Biochemist: The target is a glutaredoxin domain-containing protein from Phlebobranchia: EAQKYIEELIQKHPVIMFTKVHCPYCYQAKWAFDSINVKYEDVVLTQRPDAGIIQDVLLKMTGARTVPRVFINQKCIGGGSETSALNKQGDLERLVKDAG

The starting minibinder is: SRAALQEAVFRLFDFVERRPYPRLLEELPDSPEGKEIARRFRRLADAIRAARASGRLSDRVAEETFEVLIDMYEALGLAESFDEDAVR

Co-folded model of the target and the binder:
């Protein structure tokens, strides 16, 4: 089922985000991770037939269906603004490393 | 990679400028906020052109690009379009 699949993806990838094309918030998050040389899994929802189902699951799991939905070590840290703020504070790198 | 992200930023900027209905810049409200966003966007266009010519997009210009486009999308009510199957 979709929820099980999404939970498996989040569990499998230390950093994963669900995104759409042409989204400045999404690039904001990606730029932050790239600036600290952290690889991330990018699940692009644009034009997927199951995009709405995935976003409904993300809404149930995190309280928001907006993109990006960003997870570090299975914890949702929010979207692009939150990711960028954490990076500027030096906390983004720490959150990634706490898993390992 | 940084190079791939730079290209994505350039493509996002082009997308904003070249949408097939009125350009997003032209849809901004005729208000102090809308005028400020438009001014920031025009300065950004110059910076992006320079970054393309040099092949180097600085962190500062990239961050300003995200901030301006986010403010523009919010002013136009487009931030919710990324939750979009509901809008569609």
């Amino acid at each position: 089922e979709a929820q099980k699949y999404i939970e498996e993806l989040i569990q499998k990838h230390p950093v994963i985000m669900f995104t759409k094309v042409h989204c400045p918030y999404c690039y904001q998050a990606k730029w932050a991770f790239d600036s600290i040389n952290v690889k991330y899994e990018d699940v692009v929802l644009t034009q997927r037939p199951d995009a709405g189902i995935i976003q409904d699951v993300l809404l149930k799991m995190t309280g928001a269906r907006t993109v990006p939905r960003v997870f570090i070590n299975q914890k949702c840290i929010g979207g692009g603004s939150e990711t960028s703020a954490l990076n500027k504070q030096g906390d983004l790198e720490r959150l990634v490393k706490d898993a390992g | 990679s940084r190079a791939a992200l730079q290209e994505a930023v350039f493509r996002l900027f082009d997308f904003v400028e070249r949408r097939p209905y009125p350009r997003l810049l032209e849809e901004l409200p005729d208000s102090p906020e809308g005028k400020e966003i438009a001014r920031r966007f025009r300065r950004l266009a110059d910076a992006i052109r320079a970054a393309r010519a040099s092949g180097r997009l600085s962190d500062r210009v990239a961050e300003e690009t995200f901030e301006v486009l986010i403010d523009m999308y919010e002013a136009l009510g487009l931030a919710e379009s990324f939750d979009e199957d509901a809008v569609r």

All structures and outcomes here come from computed predictions of the interface, not from measurements.

Judge the mutant that changes the binder's Ala62 to Gly: does predicted binding drop?

Structural biologist: Yes, it is predicted to drop, so the starting design stays as the template, our best so far. Ala62, in helix 4, rests against the target's Trp31, which glycine hardly reaches. The binder's Leu57 also leaves that ring, and its Arg2 and Leu5 lose the target's Asp34 and Lys30, respectively. The methyl group probably helps seat this whole patch.

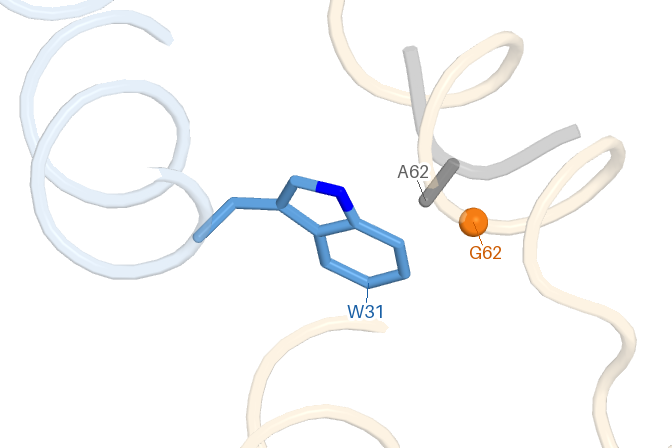
Ala62 to Gly beside the target's Trp31, with the old side chain gray, the new one orange and target residues blue. Here and below, any dashes link polar atoms that lie close in one sampled model; the text counts only contacts that most of the models share.

Biochemist: Suppose I claim Leu12 to Asn improves on the template. Do you agree?

Structural biologist: I disagree; the predictions are about equal. Leu12, in helix 1, lies against the target's His22, Pro24 and Tyr27, while the polar asparagine keeps only Tyr27. The contacts don't explain why that costs so little. We keep leucine.

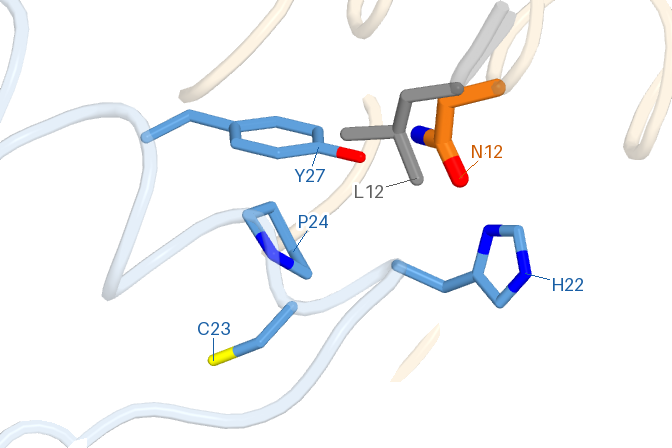
Leu12 to Asn, with the target's His22, Cys23, Pro24 and Tyr27.

Biochemist: How would Ser1 to Asn change the interaction?

Structural biologist: It isn't expected to change it. The binder's first residue only grazes the target's Asp34, and asparagine adds just a glancing contact with its Tyr40. Serine stays.

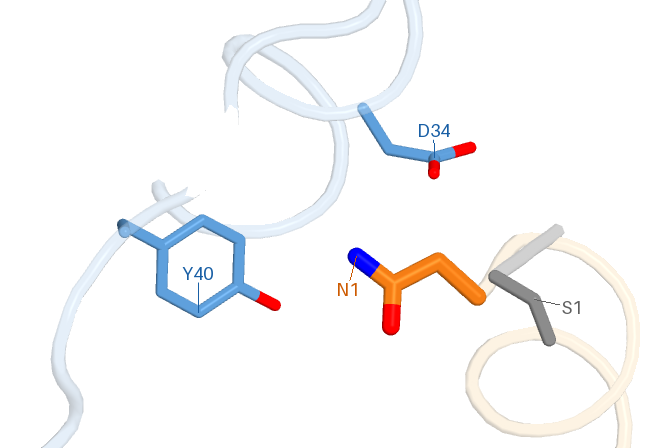
Ser1 to Asn near the target's Asp34 and Tyr40.

Biochemist: Does binding survive Leu5 to Phe intact?

Structural biologist: No, predicted binding weakens. Leu5, in helix 1, fits against the target's Lys30, Trp31 and Asp34. Phenylalanine keeps only Trp31, the binder shifts, and its Val9 and Leu57 come off that tryptophan. The rigid ring seems too bulky here.

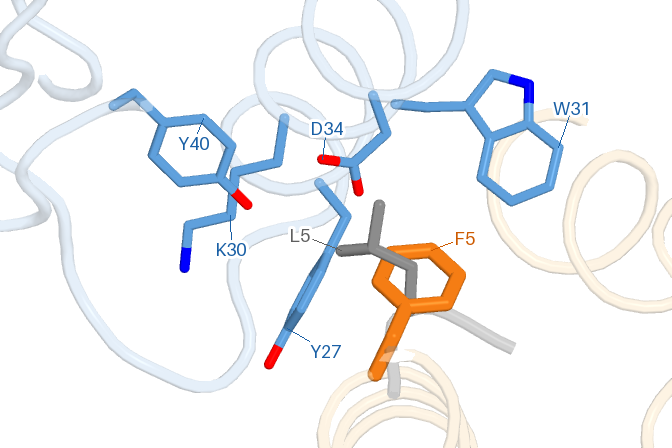
Leu5 to Phe, with the target's Tyr27, Lys30, Trp31 and Asp34.

Biochemist: Judge Ala8 to Gly: does binding drop?

Structural biologist: No, it is predicted to climb, and this becomes the template. Ala8, in helix 1, presses on the target's Tyr27. Glycine scarcely meets it, and the binder's Val9 now settles against the ring. Removing the methyl may let the helix sit more snugly.

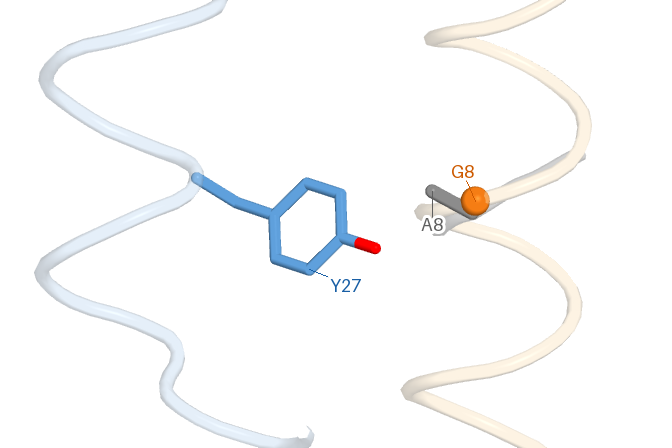
Ala8 to Gly beside the target's Tyr27.

Biochemist: My claim is that Arg2 to Leu beats the template. Agree or disagree?

Structural biologist: Disagree; computed binding is about equal. Arg2, in helix 1, lies against the target's Trp31 and forms a salt bridge with its Asp34. Leucine merely brushes Asp34. The bridge may be worth little because water competes for both charges. Arginine stays.

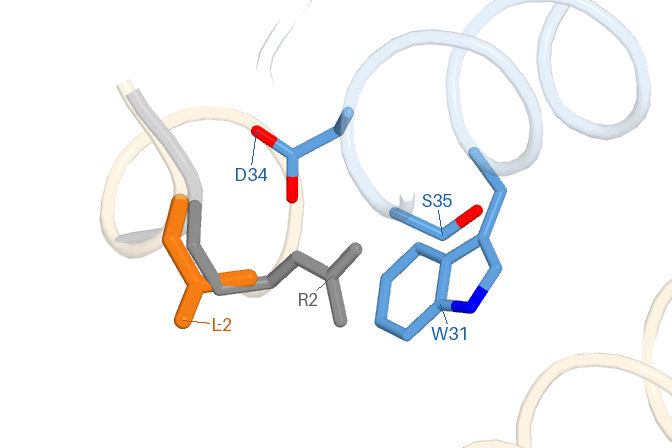
Arg2 to Leu, with the target's Trp31, Asp34 and Ser35.

Biochemist: What would Asp59 to Tyr do to the interaction?

Structural biologist: It is predicted to weaken it greatly. Asp59, in helix 4, hydrogen-bonds to the target's Trp31. Tyrosine instead leans on Trp31 and Ser35 and bonds to Asp34, while the binder's Val9 loses the target's Tyr27. The new contacts apparently cannot make up for the lost bond or the added bulk.

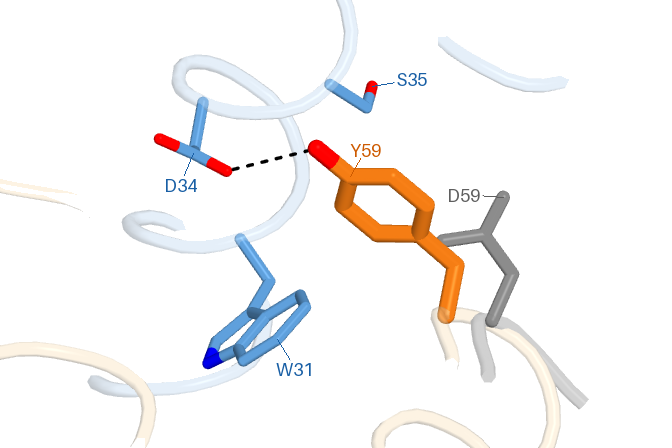
Asp59 to Tyr, with the target's Trp31, Asp34 and Ser35.

Biochemist: Does binding come through Arg2 to Trp intact?

Structural biologist: Yes, intact in the prediction, though no better, so the template stands. Tryptophan covers the target's Trp31 and Asp34 as arginine does, but without the salt bridge, which again looks dispensable.

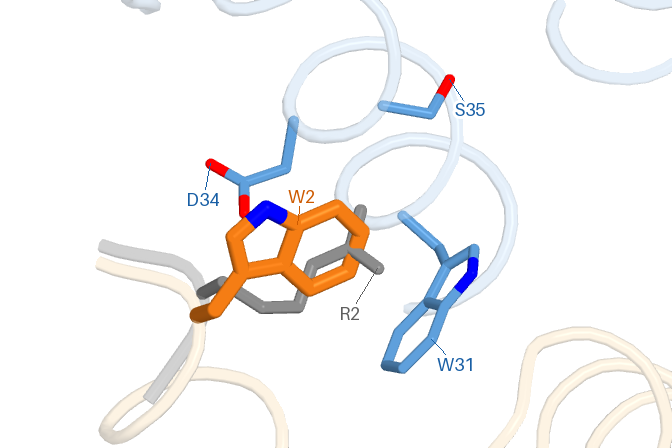
Arg2 to Trp, with the target's Trp31, Asp34 and Ser35.

Biochemist: Consider Asp85 to Ser: does binding fall?

Structural biologist: No, predicted binding holds steady. In the template this loop aspartate touches the target's Lys20, whereas serine finds no lasting partner. That contact seems to contribute little. We keep aspartate.

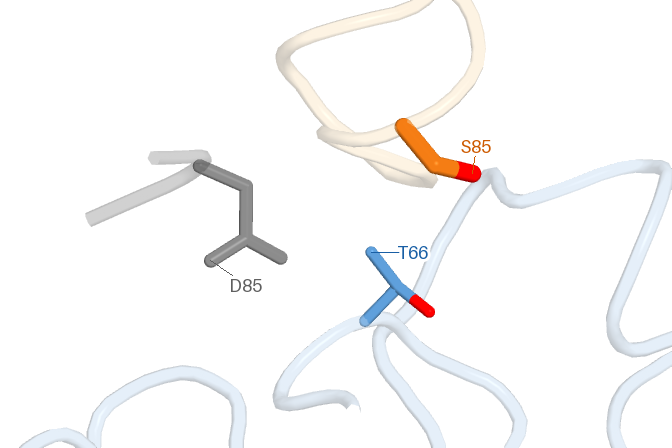
Asp85 to Ser near the target's Thr66, with the old binder overlaid on the new pose.

Biochemist: Say I claim Asp59 to Asn makes a better binder. Do you agree?

Structural biologist: I agree; it is predicted to bind better and becomes the template. Asparagine keeps the hydrogen bond to the target's Trp31, with nearly the same shape and no charge. Less repulsion from the target's Asp34 is plausible, though the contacts alone don't explain the gain.

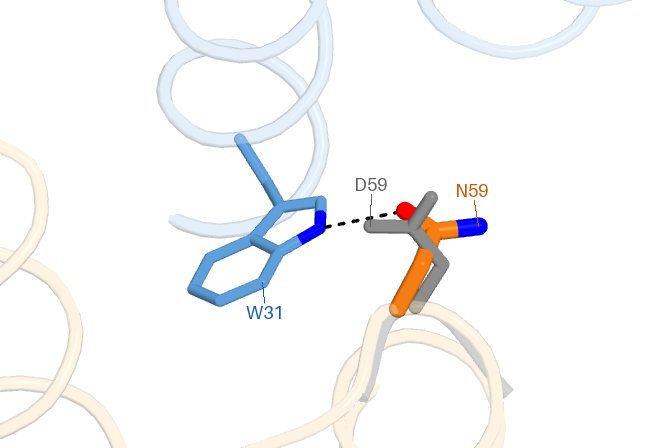
Asp59 to Asn beside the target's Trp31.

Biochemist: How would Leu69 to Val affect the interaction?

Structural biologist: It is expected to weaken it. Both side chains reach the target's Pro24 from helix 4, and the binder's Gly8 even gains a backbone hydrogen bond to the target's Tyr27, so the contacts offer no clear cause. Valine, shorter and branched near the backbone, may fit less closely or suit the helix less well.

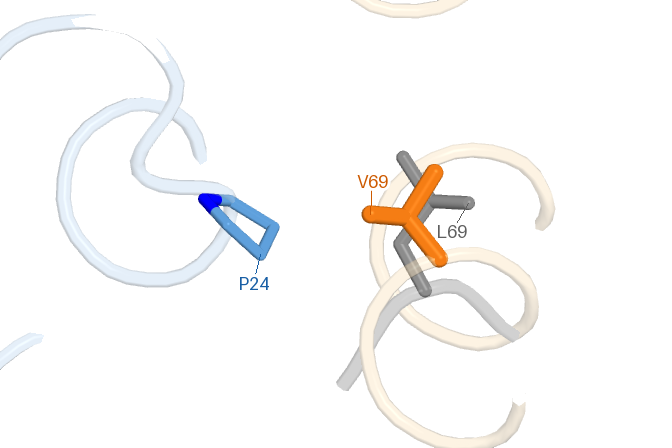
Leu69 to Val beside the target's Pro24.

Biochemist: Does binding survive Phe66 to Thr?

Structural biologist: No, modelled binding weakens sharply. From helix 4, Phe66 spans the target's Tyr27, Gln28 and Trp31, but threonine reaches only Tyr27. The binder's Leu5 also loses Tyr27, and its Leu57 loses Trp31. A small polar group probably cannot fill the space between those target rings.

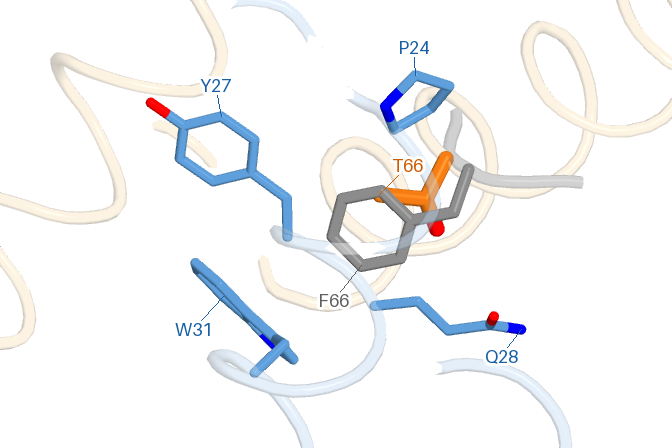
Phe66 to Thr, with the target's Pro24, Tyr27, Gln28 and Trp31.

Biochemist: Judge Gly8 to Met: does binding drop?

Structural biologist: Yes, the predicted drop is large. Methionine lies against the target's Tyr27, which glycine only skims, but the binder's Leu5 loses that ring and its Val9 loses the target's Trp31. Since alanine also trails glycine, a side chain here probably props helix 1 away.

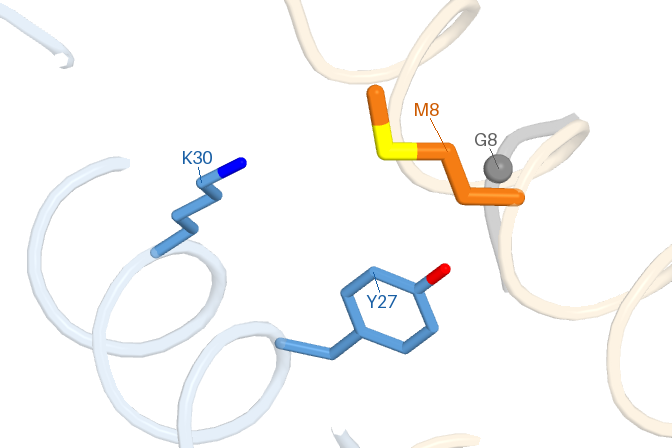
Gly8 to Met, with the target's Tyr27 and Lys30.

Biochemist: I claim Leu28 to His in the binder beats the template. Agree or disagree?

Structural biologist: Agree; predicted binding improves, and this becomes the template. Neither residue at this loop position makes a stable contact with the target. Elsewhere, the binder's Ala79 gains contact with the target's Tyr25, and its Phe82 with the target's Val67. The effect looks indirect, and its route is unclear.

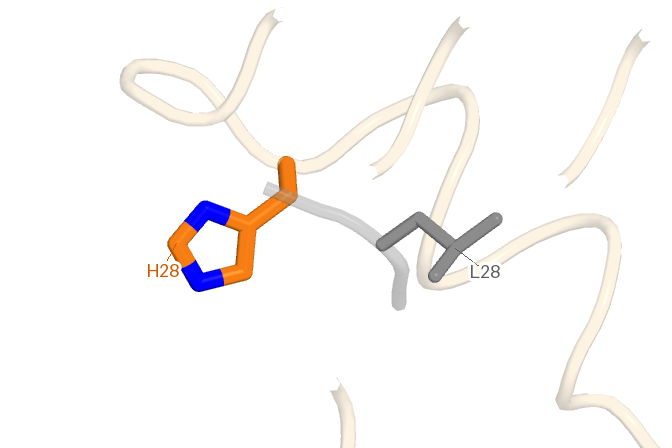
Leu28 to His, with the old binder overlaid on the new pose and no target residue near enough to draw.

Biochemist: How would Ser81 to Asn change the interaction?

Structural biologist: It likely wouldn't, going by the prediction. This loop serine grazes the target's Val67, and asparagine extends to Arg65 and Thr66 just as faintly. Serine stays.

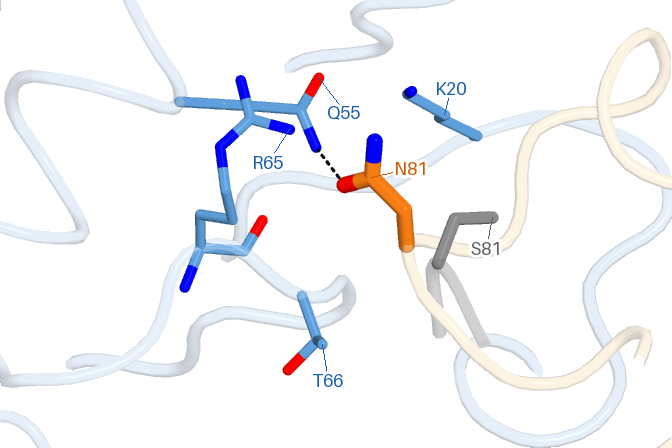
Ser81 to Asn, with the target's Lys20, Gln55, Arg65 and Thr66.

Biochemist: Does binding stay intact with the binder's Gly34 changed to Ala?

Structural biologist: Yes, it is computed to be about the same, so glycine stays. Neither residue engages the target from helix 3. The binder's Glu74, Ala79 and Phe82 lose the target's Tyr25, while its Phe82 and Glu84 pick up the target's Lys20 and Thr46, respectively, perhaps in compensation.

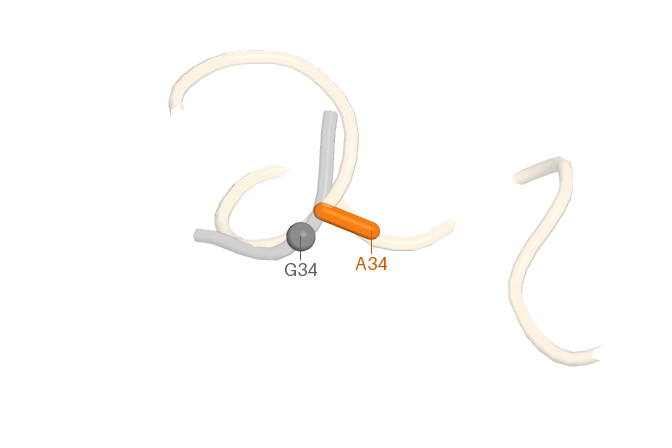
Gly34 to Ala, with no target residue near enough to draw.

Biochemist: Which design is best overall?

Structural biologist: The one carrying Ala8 to Gly, Asp59 to Asn and Leu28 to His, which has a confidently modelled interface and is predicted to bind far better than the start: SRAALQEGVFRLFDFVERRPYPRLLEEHPDSPEGKEIARRFRRLADAIRAARASGRLSNRVAEETFEVLIDMYEALGLAESFDEDAVR

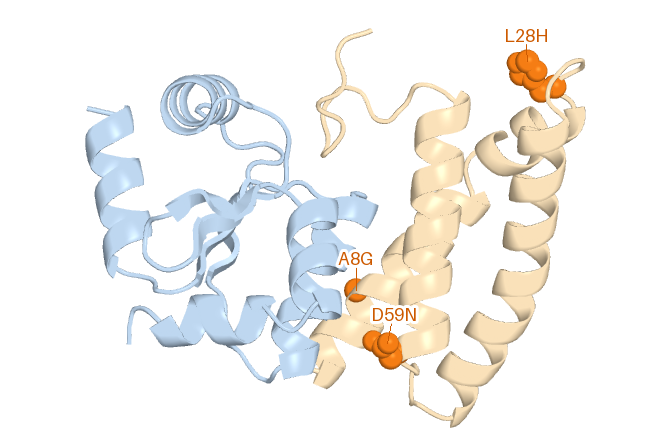
The final complex, with the target pale blue, the binder pale orange and side chains that differ from the start as orange spheres.

Biochemist: So what does this target want from a binder?

Structural biologist: The predictions favor close hydrophobic packing from helices 1 and 4 around the target's Pro24, Tyr27 and Trp31. On the binder, that means a large aromatic at 66, leucines at 5 and 69, alanine's methyl at 62, glycine at 8, and a compact, neutral hydrogen-bonding group at 59. His28 appears to help from a distance. The binder's Val9, Phe15, Leu57, Ile70, Tyr73, Glu74, Ala79 and Phe82 also line the interface, but their preferences are untested, while positions 1, 2, 12, 34, 81 and 85 tolerate the changes tried.

The predictions argue against adding bulk at 5, 8 or 59 and against trimming 62, 66 or 69. A new contact need not help, especially when neighboring residues lose theirs.